# Shaping a minibinder against a fungal lumazine synthase

The surface this binder covers is largely helical. It is formed by two separate stretches of the target chain and mixes hydrophobic side chains with polar and charged ones. The target is 6,7-dimethyl-8-ribityllumazine synthase from Mucorales, and the 64-residue minibinder meets it mainly through its first helix, its first strand and nearby loops.

Target sequence: MSKTFQKGVSESAVKLDGSGLRIAIVHTRWNYALVDQMYKVVRESLINKHGVLPENIYTTTVSGSYELPMAAKQLIDASSAQANANLLGSPAASGEKKSSKPFDAVICLGLVIKGGTAHFEYICDAVTHGIMRVQLDTGVPVIFGVLTCYNDEQAIARATTEEGYAHSEEWAAAAVEQGLRRYVQL

Starting binder sequence: DDEEDLGDYDLDEASIQVIKAGISVLEKNKKKDKIKFRILDGNDVYYVKVYKEDGKVKAKLRKR

Modelled complex:
Amino acid sequence: MSKTFQKGVSESAVKLDGSGLRIAIVHTRWNYALVDQMYKVVRESLINKHGVLPENIYTTTVSGSYELPMAAKQLIDASSAQANANLLGSPAASGEKKSSKPFDAVICLGLVIKGGTAHFEYICDAVTHGIMRVQLDTGVPVIFGVLTCYNDEQAIARATTEEGYAHSEEWAAAAVEQGLRRYVQL
Amino acid sequence: DDEEDLGDYDLDEASIQVIKAGISVLEKNKKKDKIKFRILDGNDVYYVKVYKEDGKVKAKLRKR
Repeated sequence: MSKTFQKGVSESAVKLDGSGLRIAIVHTRWNYALVDQMYKVVRESLINKHGVLPENIYTTTVSGSYELPMAAKQLIDASSAQANANLLGSPAASGEKKSSKPFDAVICLGLVIKGGTAHFEYICDAVTHGIMRVQLDTGVPVIFGVLTCYNDEQAIARATTEEGYAHSEEWAAAAVEQGLRRYVQL
Repeated sequence: DDEEDLGDYDLDEASIQVIKAGISVLEKNKKKDKIKFRILDGNDVYYVKVYKEDGKVKAKLRKR
């Protein structure tokens, strides 16, 4: 019997069993210090709250938020192609290393801080629609973990406070929930 | 000295950069005297207070 949690933490509707999921995390190198805080919280939540196995989390980076939709698509496509190649050339043998299945979900993390031009809004719009397009076109959930901020102070508050951590935990939960939904039999 | 900046904590470089960003933000903000946030470093949570004292911006950290 596990140790007691706070009452809100023990609610079963929040806990999802992610132990069978393979999840990719793509985060930007731009604004790295703050994005790293977001990444750390997401990864910790996947492992410690939802039971995702550390070896089933693949992490990579891109330069900036604009690159997130394509990176997600490339990872999804590559994981599917690798899974197909493994099926054809890799019979079910115990002890086979790095037998990858397709990613069940991709989490995109980024931080966009407004400059002095309308460029900010166009980038945020392109990333938002691009990520939605990738997930609908591929059928693989792609979690939109991109913070859009008007200044540095807001960026710090949204990435590093209790409220900001709650958003990162929600992104992890969404990835697990959406990943599990792919296996629902009706 | 160390206690006024980062204390004795062994933080990674990214965490230090977050604290420095908070210092820079407060230095530029003429309306606020302090900002508070927390950072995750390894398995530890640090509560950070950035504040103005004697015309200087300082940071204090408290583990968990």

All structures and changes in binding here come from computation, not experiment. Each round edits the running best, initially the starting design, and is compared with it.

## The first helix and the first strand

Round 1 makes the edit A21→L, and predicted binding is far stronger. In the binder's first helix, A21 only grazes target I156. Leucine reaches further, settling against target L34, D152 and I156, and binder R38 gains a backbone hydrogen bond to target T160. The larger side chain probably fills a partly hydrophobic gap that alanine leaves open. This design becomes the running best.

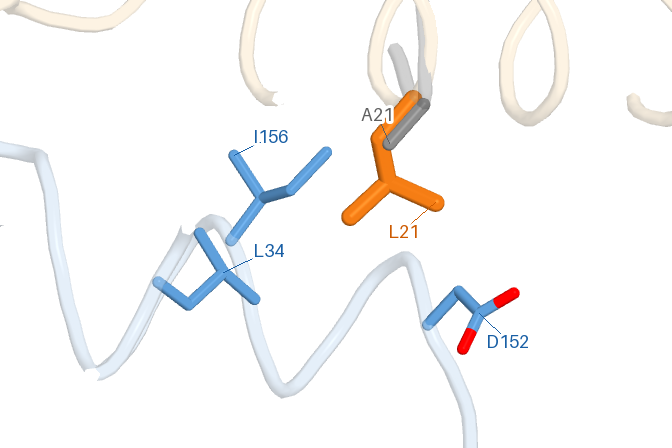
A21→L is shown with the old side chain in gray, the new one in orange, and target L34, D152 and I156 in blue. These views use one predicted model apiece and draw its polar contacts as dashes; a bond that most other predictions lack is treated as absent in the text.

Round 2 tries L40→E, which ranks far worse. On the first strand, binder L40 rests against target K40 and V41 and forms backbone hydrogen bonds with target Q37 and Y165. Glutamate keeps those bonds and adds one to target K40, but it loses the packing and brings a negative charge close to target E44. Lost nonpolar contact and repulsion likely both contribute. L40 stays.

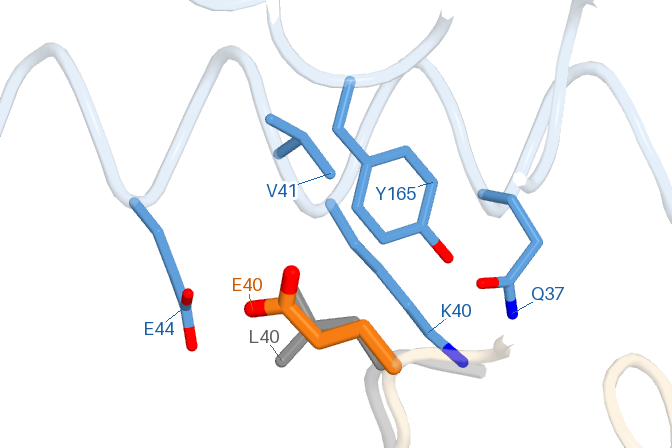
L40→E is shown with target Q37, K40, V41, E44 and Y165.

In round 3, I39→V leaves computed binding about the same. Binder I39, also on the strand, lies against target Q37. Valine, a carbon smaller, only brushes target Q37, T160 and Y165, which suggests that isoleucine's closer contact adds little. The running best keeps I39.

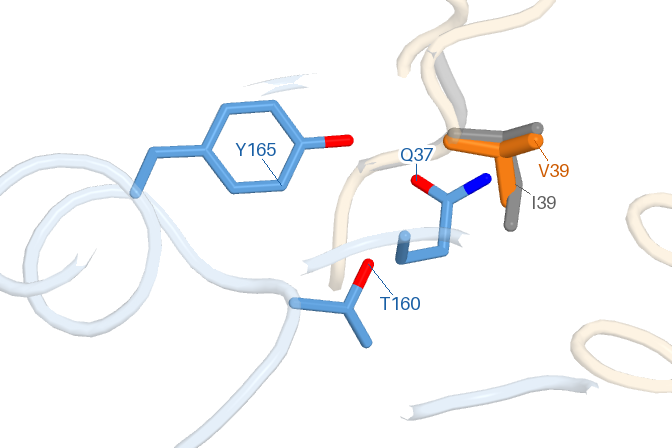
I39→V appears beside target Q37, T160 and Y165.

Round 4 introduces L40→M and is predicted to improve binding. Methionine preserves leucine's contact with target K40 and V41 and extends it to target E44 and Y165. A backbone hydrogen bond to target K40 appears, and binder V45, on the second strand, now meets target Y165. A long, flexible, uncharged side chain seems able to follow this surface without the repulsion that glutamate meets. M40 is carried forward with L21.

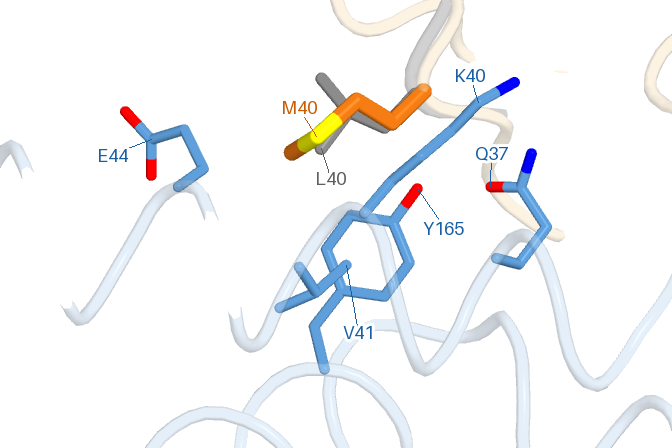
L40→M is drawn among target Q37, K40, V41, E44 and Y165.

## The loops and the residues they flank

With D12→K/R38→S/I39→T in round 5, computed binding goes down sharply. Binder D12, in a loop, has a salt bridge to target K40 despite lying near the like charge of target D36, whereas K12 finds no lasting contact. Binder S38 keeps arginine's backbone bonds to target T160 and its contact with Y165, but no longer reaches target E162. Binder T39 swaps packing against target Q37 for a hydrogen bond.

Elsewhere, binder A14 loses contact with target Y32 and D36, and binder F37 with target T160. New contacts, including polar ones from binder Y47 and R64 to target E162, evidently do not compensate. The loss cannot be assigned to any one edit, and none is kept.

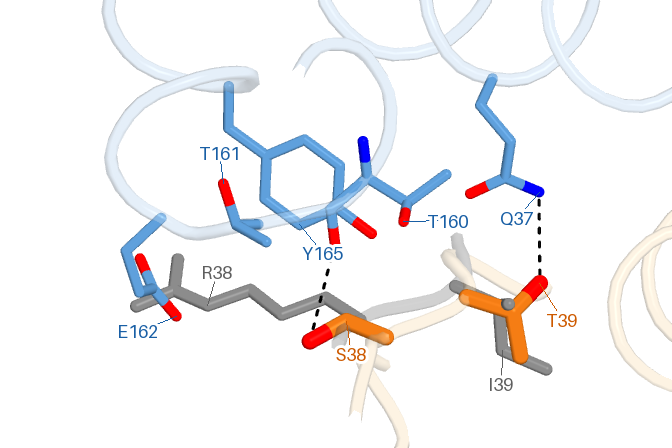
R38→S/I39→T is shown with target Q37, T160, T161, E162 and Y165.

Round 6 combines S15→I/V25→A/N29→E and ranks far worse. In the running best, helix residue S15 lightly touches target Q37 and K40, binder V25 sits against target D152, E153 and I156, and binder loop residue N29 hydrogen-bonds to target E153. The edited binder cannot be placed reliably on the target, so its contacts offer no explanation. A smaller side chain at 25 and an acid near target E153 are plausible liabilities, but that is conjecture. The running best stands.

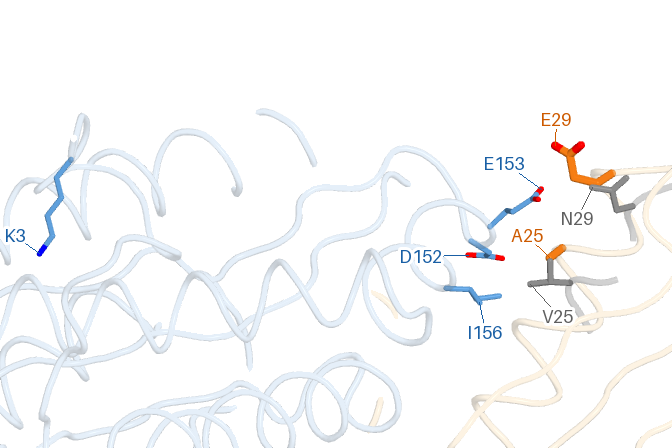
V25→A/N29→E is drawn with target K3, D152, E153 and I156.

In round 7, M40→S makes predicted binding weaker. Serine retains backbone hydrogen bonds with target Q37 and Y165, but loses the one to target K40 along with all of methionine's packing. It is probably too short to cover this patch, so M40 stays.

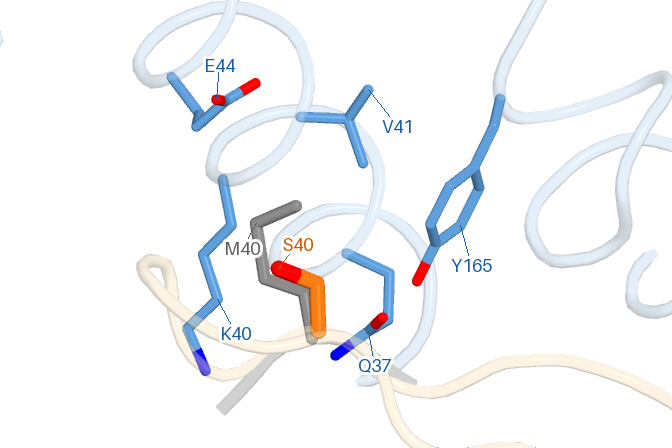
M40→S appears with target Q37, K40, V41, E44 and Y165.

Round 8, Y9→F/V25→A/M40→L, is predicted to impair binding severely. Binder loop position 9 has no stable target contact with either side chain. Binder A25 still touches target E153 but gives up D152 and I156, while binder I35 gains contact with E153. Binder L40 no longer lies against target E44 and Y165, binder V45 leaves Y165, and binder R38 loses a backbone bond to target T160.

Undoing round 4 should account for part of the drop. Its size hints that shrinking V25 also costs something, although that edit is not tested alone. All three edits are dropped.

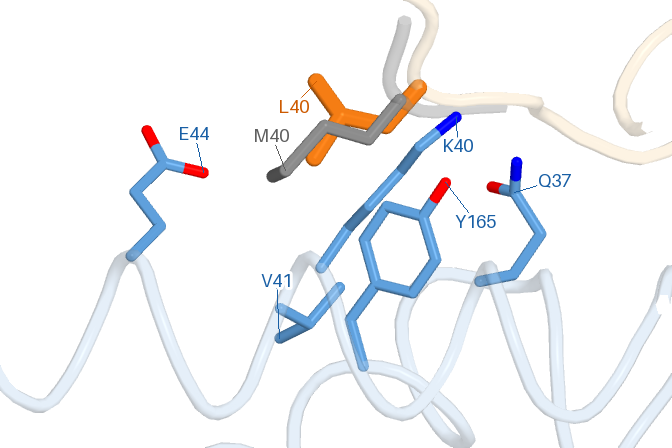
M40→L is shown beside target Q37, K40, V41, E44 and Y165.

## The strand beside target T160 and the helix beside target I156

Round 9 returns to I39→V, now with M40 next door, and the design ranks about level with the running best. As before, isoleucine's contact with target Q37 gives way to glancing contacts with target Q37, T160 and Y165. Either branched side chain appears acceptable, and I39 remains.

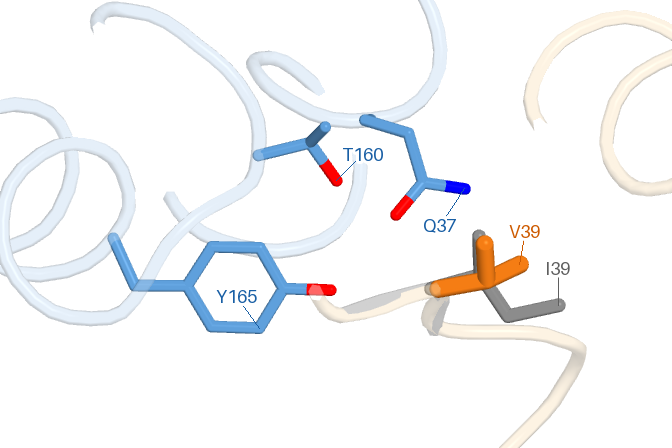
I39→V is drawn with target Q37, T160 and Y165.

Round 10 brings E4→R/I19→V/R38→M, and computed binding goes up. Binder positions 4, in a loop, and 19, in the helix, have no persistent target contact before or after. On the strand, M38 keeps arginine's backbone bonds to target T160 and its packing against E162 and Y165, and also reaches target T161. Binder S15 gains a hydrogen bond to target K40.

Methionine may fit well because it resembles arginine's long nonpolar stem, but indirect effects of the other edits cannot be excluded. All three enter the running best.

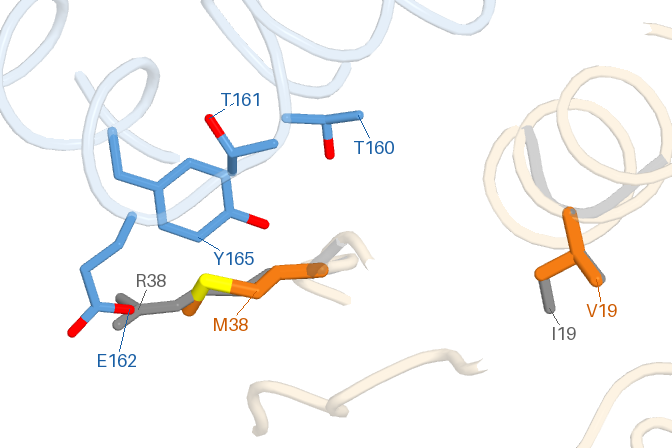
R38→M/I19→V is shown with target T160, T161, E162 and Y165.

In round 11, L21→M makes no appreciable difference to predicted binding. Methionine keeps leucine's contact with target L34 and I156 while losing that with D152. Together with round 1, this suggests that reaching the hydrophobic pair is what matters here. L21 is retained.

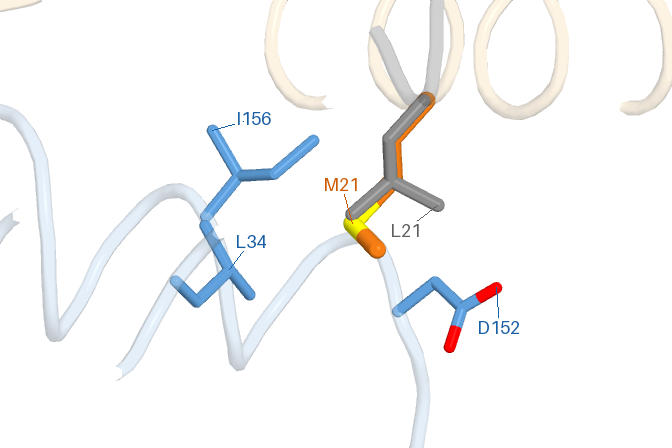
L21→M appears among target L34, D152 and I156.

Round 12 applies L21→K/K32→L/M40→L and ranks worse. Binder K21 still lies against target L34 and I156 and forms a salt bridge with D152. In the binder loop, however, L32 gives up lysine's salt bridge to target E153 and scarcely reaches it. Binder L40 loses contact with target E44 and the backbone bond to target K40. Leucine already ranks below methionine at 40, so the effects of the other edits are unresolved. None is carried forward.

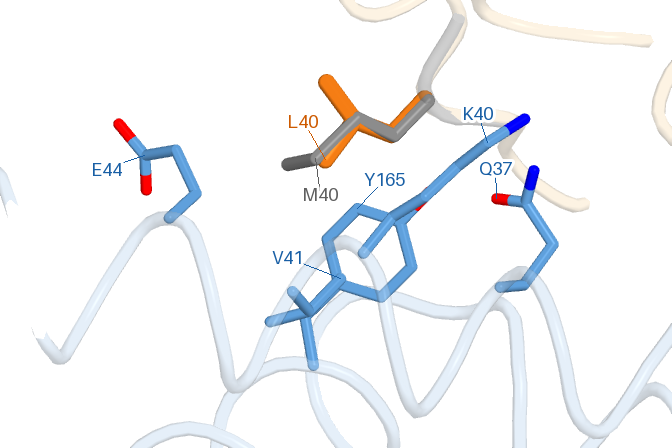
M40→L is drawn with target Q37, K40, V41, E44 and Y165.

## The target helix around Q37 and K40

After M40→W in round 13, predicted binding is weaker. Tryptophan maintains the backbone hydrogen bonds and contacts target V41, E44 and Y165, but no longer rests against target K40. Its rigid ring probably follows this surface less well than a flexible chain, despite its greater size. The running best keeps M40.

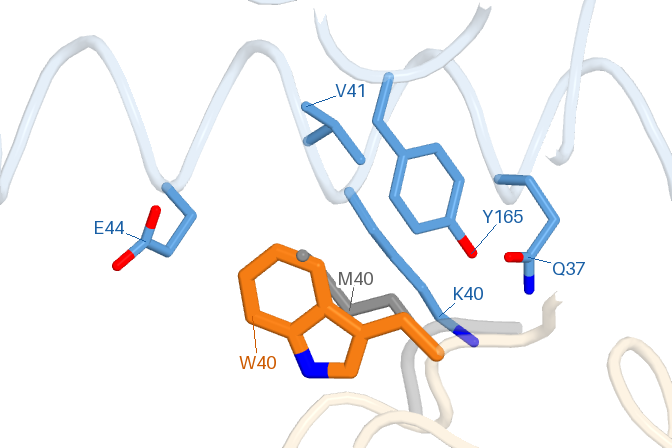
M40→W is shown among target Q37, K40, V41, E44 and Y165.

Round 14 makes S15→A/L21→K/M40→Q, and computed binding goes down. Binder A15 loses serine's hydrogen bond to target K40 and just skims target Q37. Binder K21 preserves leucine's contacts and adds a salt bridge to target D152. Binder Q40 packs against only target Y165 and loses the backbone bond to target K40. Glutamine is close to methionine in length, so its polarity may explain the reduced contact, though the outcome belongs to the edits as a group. The running best is unchanged.

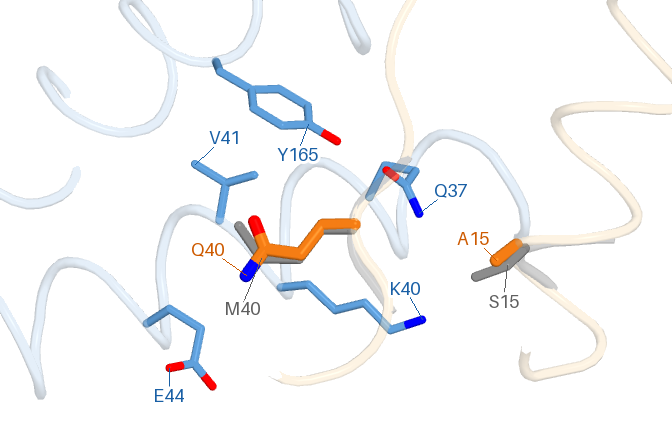
M40→Q/S15→A appears with target Q37, K40, V41, E44 and Y165.

In round 15, I39→R ranks far worse. Arginine keeps isoleucine's contact with target Q37 and adds a salt bridge to target D36 and hydrogen bonds to target Q37 and the A33 backbone. It also puts a positive charge near target K40. Binder S15 and M40 both lose hydrogen bonds to that lysine, and binder M38 trades a backbone bond to target T160 for one to Q37. Repulsion and disturbed neighbors probably outweigh the new bonds, a reason to look beyond the edited residue. The edit is discarded.

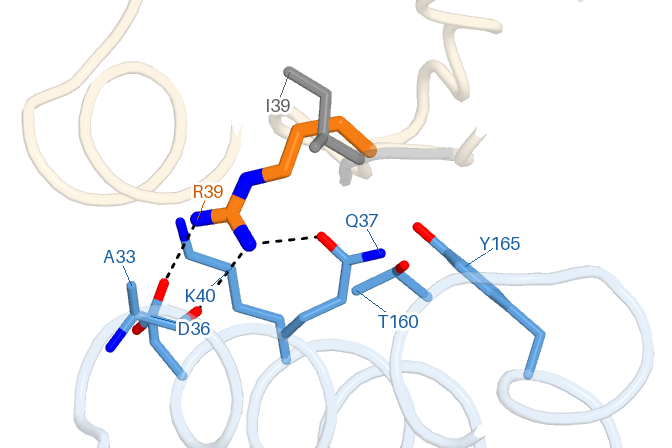
I39→R is drawn with target A33, D36, Q37, K40, T160 and Y165.

## The interface as a whole

The best design overall comes from round 10. It carries E4→R/I19→V/A21→L/R38→M/L40→M, ranks far better than the start, and has a confidently modelled interface.

Final binder sequence: DDERDLGDYDLDEASIQVVKLGISVLEKNKKKDKIKFMIMDGNDVYYVKVYKEDGKVKAKLRKR

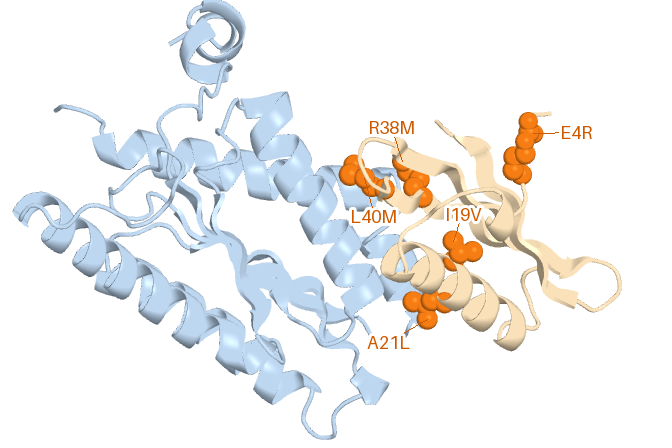
The whole complex shows the target in pale blue, the binder in pale orange, and side chains that differ from the start as orange spheres.

On the binder's helix, the predictions favor leucine or methionine at 21, long enough to reach target L34 and I156. Valine at 25 looks worth keeping, as do the polar links from binder D12 and S15 to target K40 and from binder N29 and K32 to target E153, though the evidence for these comes from combined edits.

On the binder's strand, the predictions favor backbone hydrogen bonds to target Q37, T160 and Y165, supported by nonpolar side chains. Methionine is the best residue tried at 40, isoleucine and valine serve about equally at 39, and methionine at 38 belongs to a favorable group of edits. The choices to avoid are alanine at 21, arginine at 39 near target K40, and a very small, bulky or acidic side chain at 40, especially glutamate beside target E44.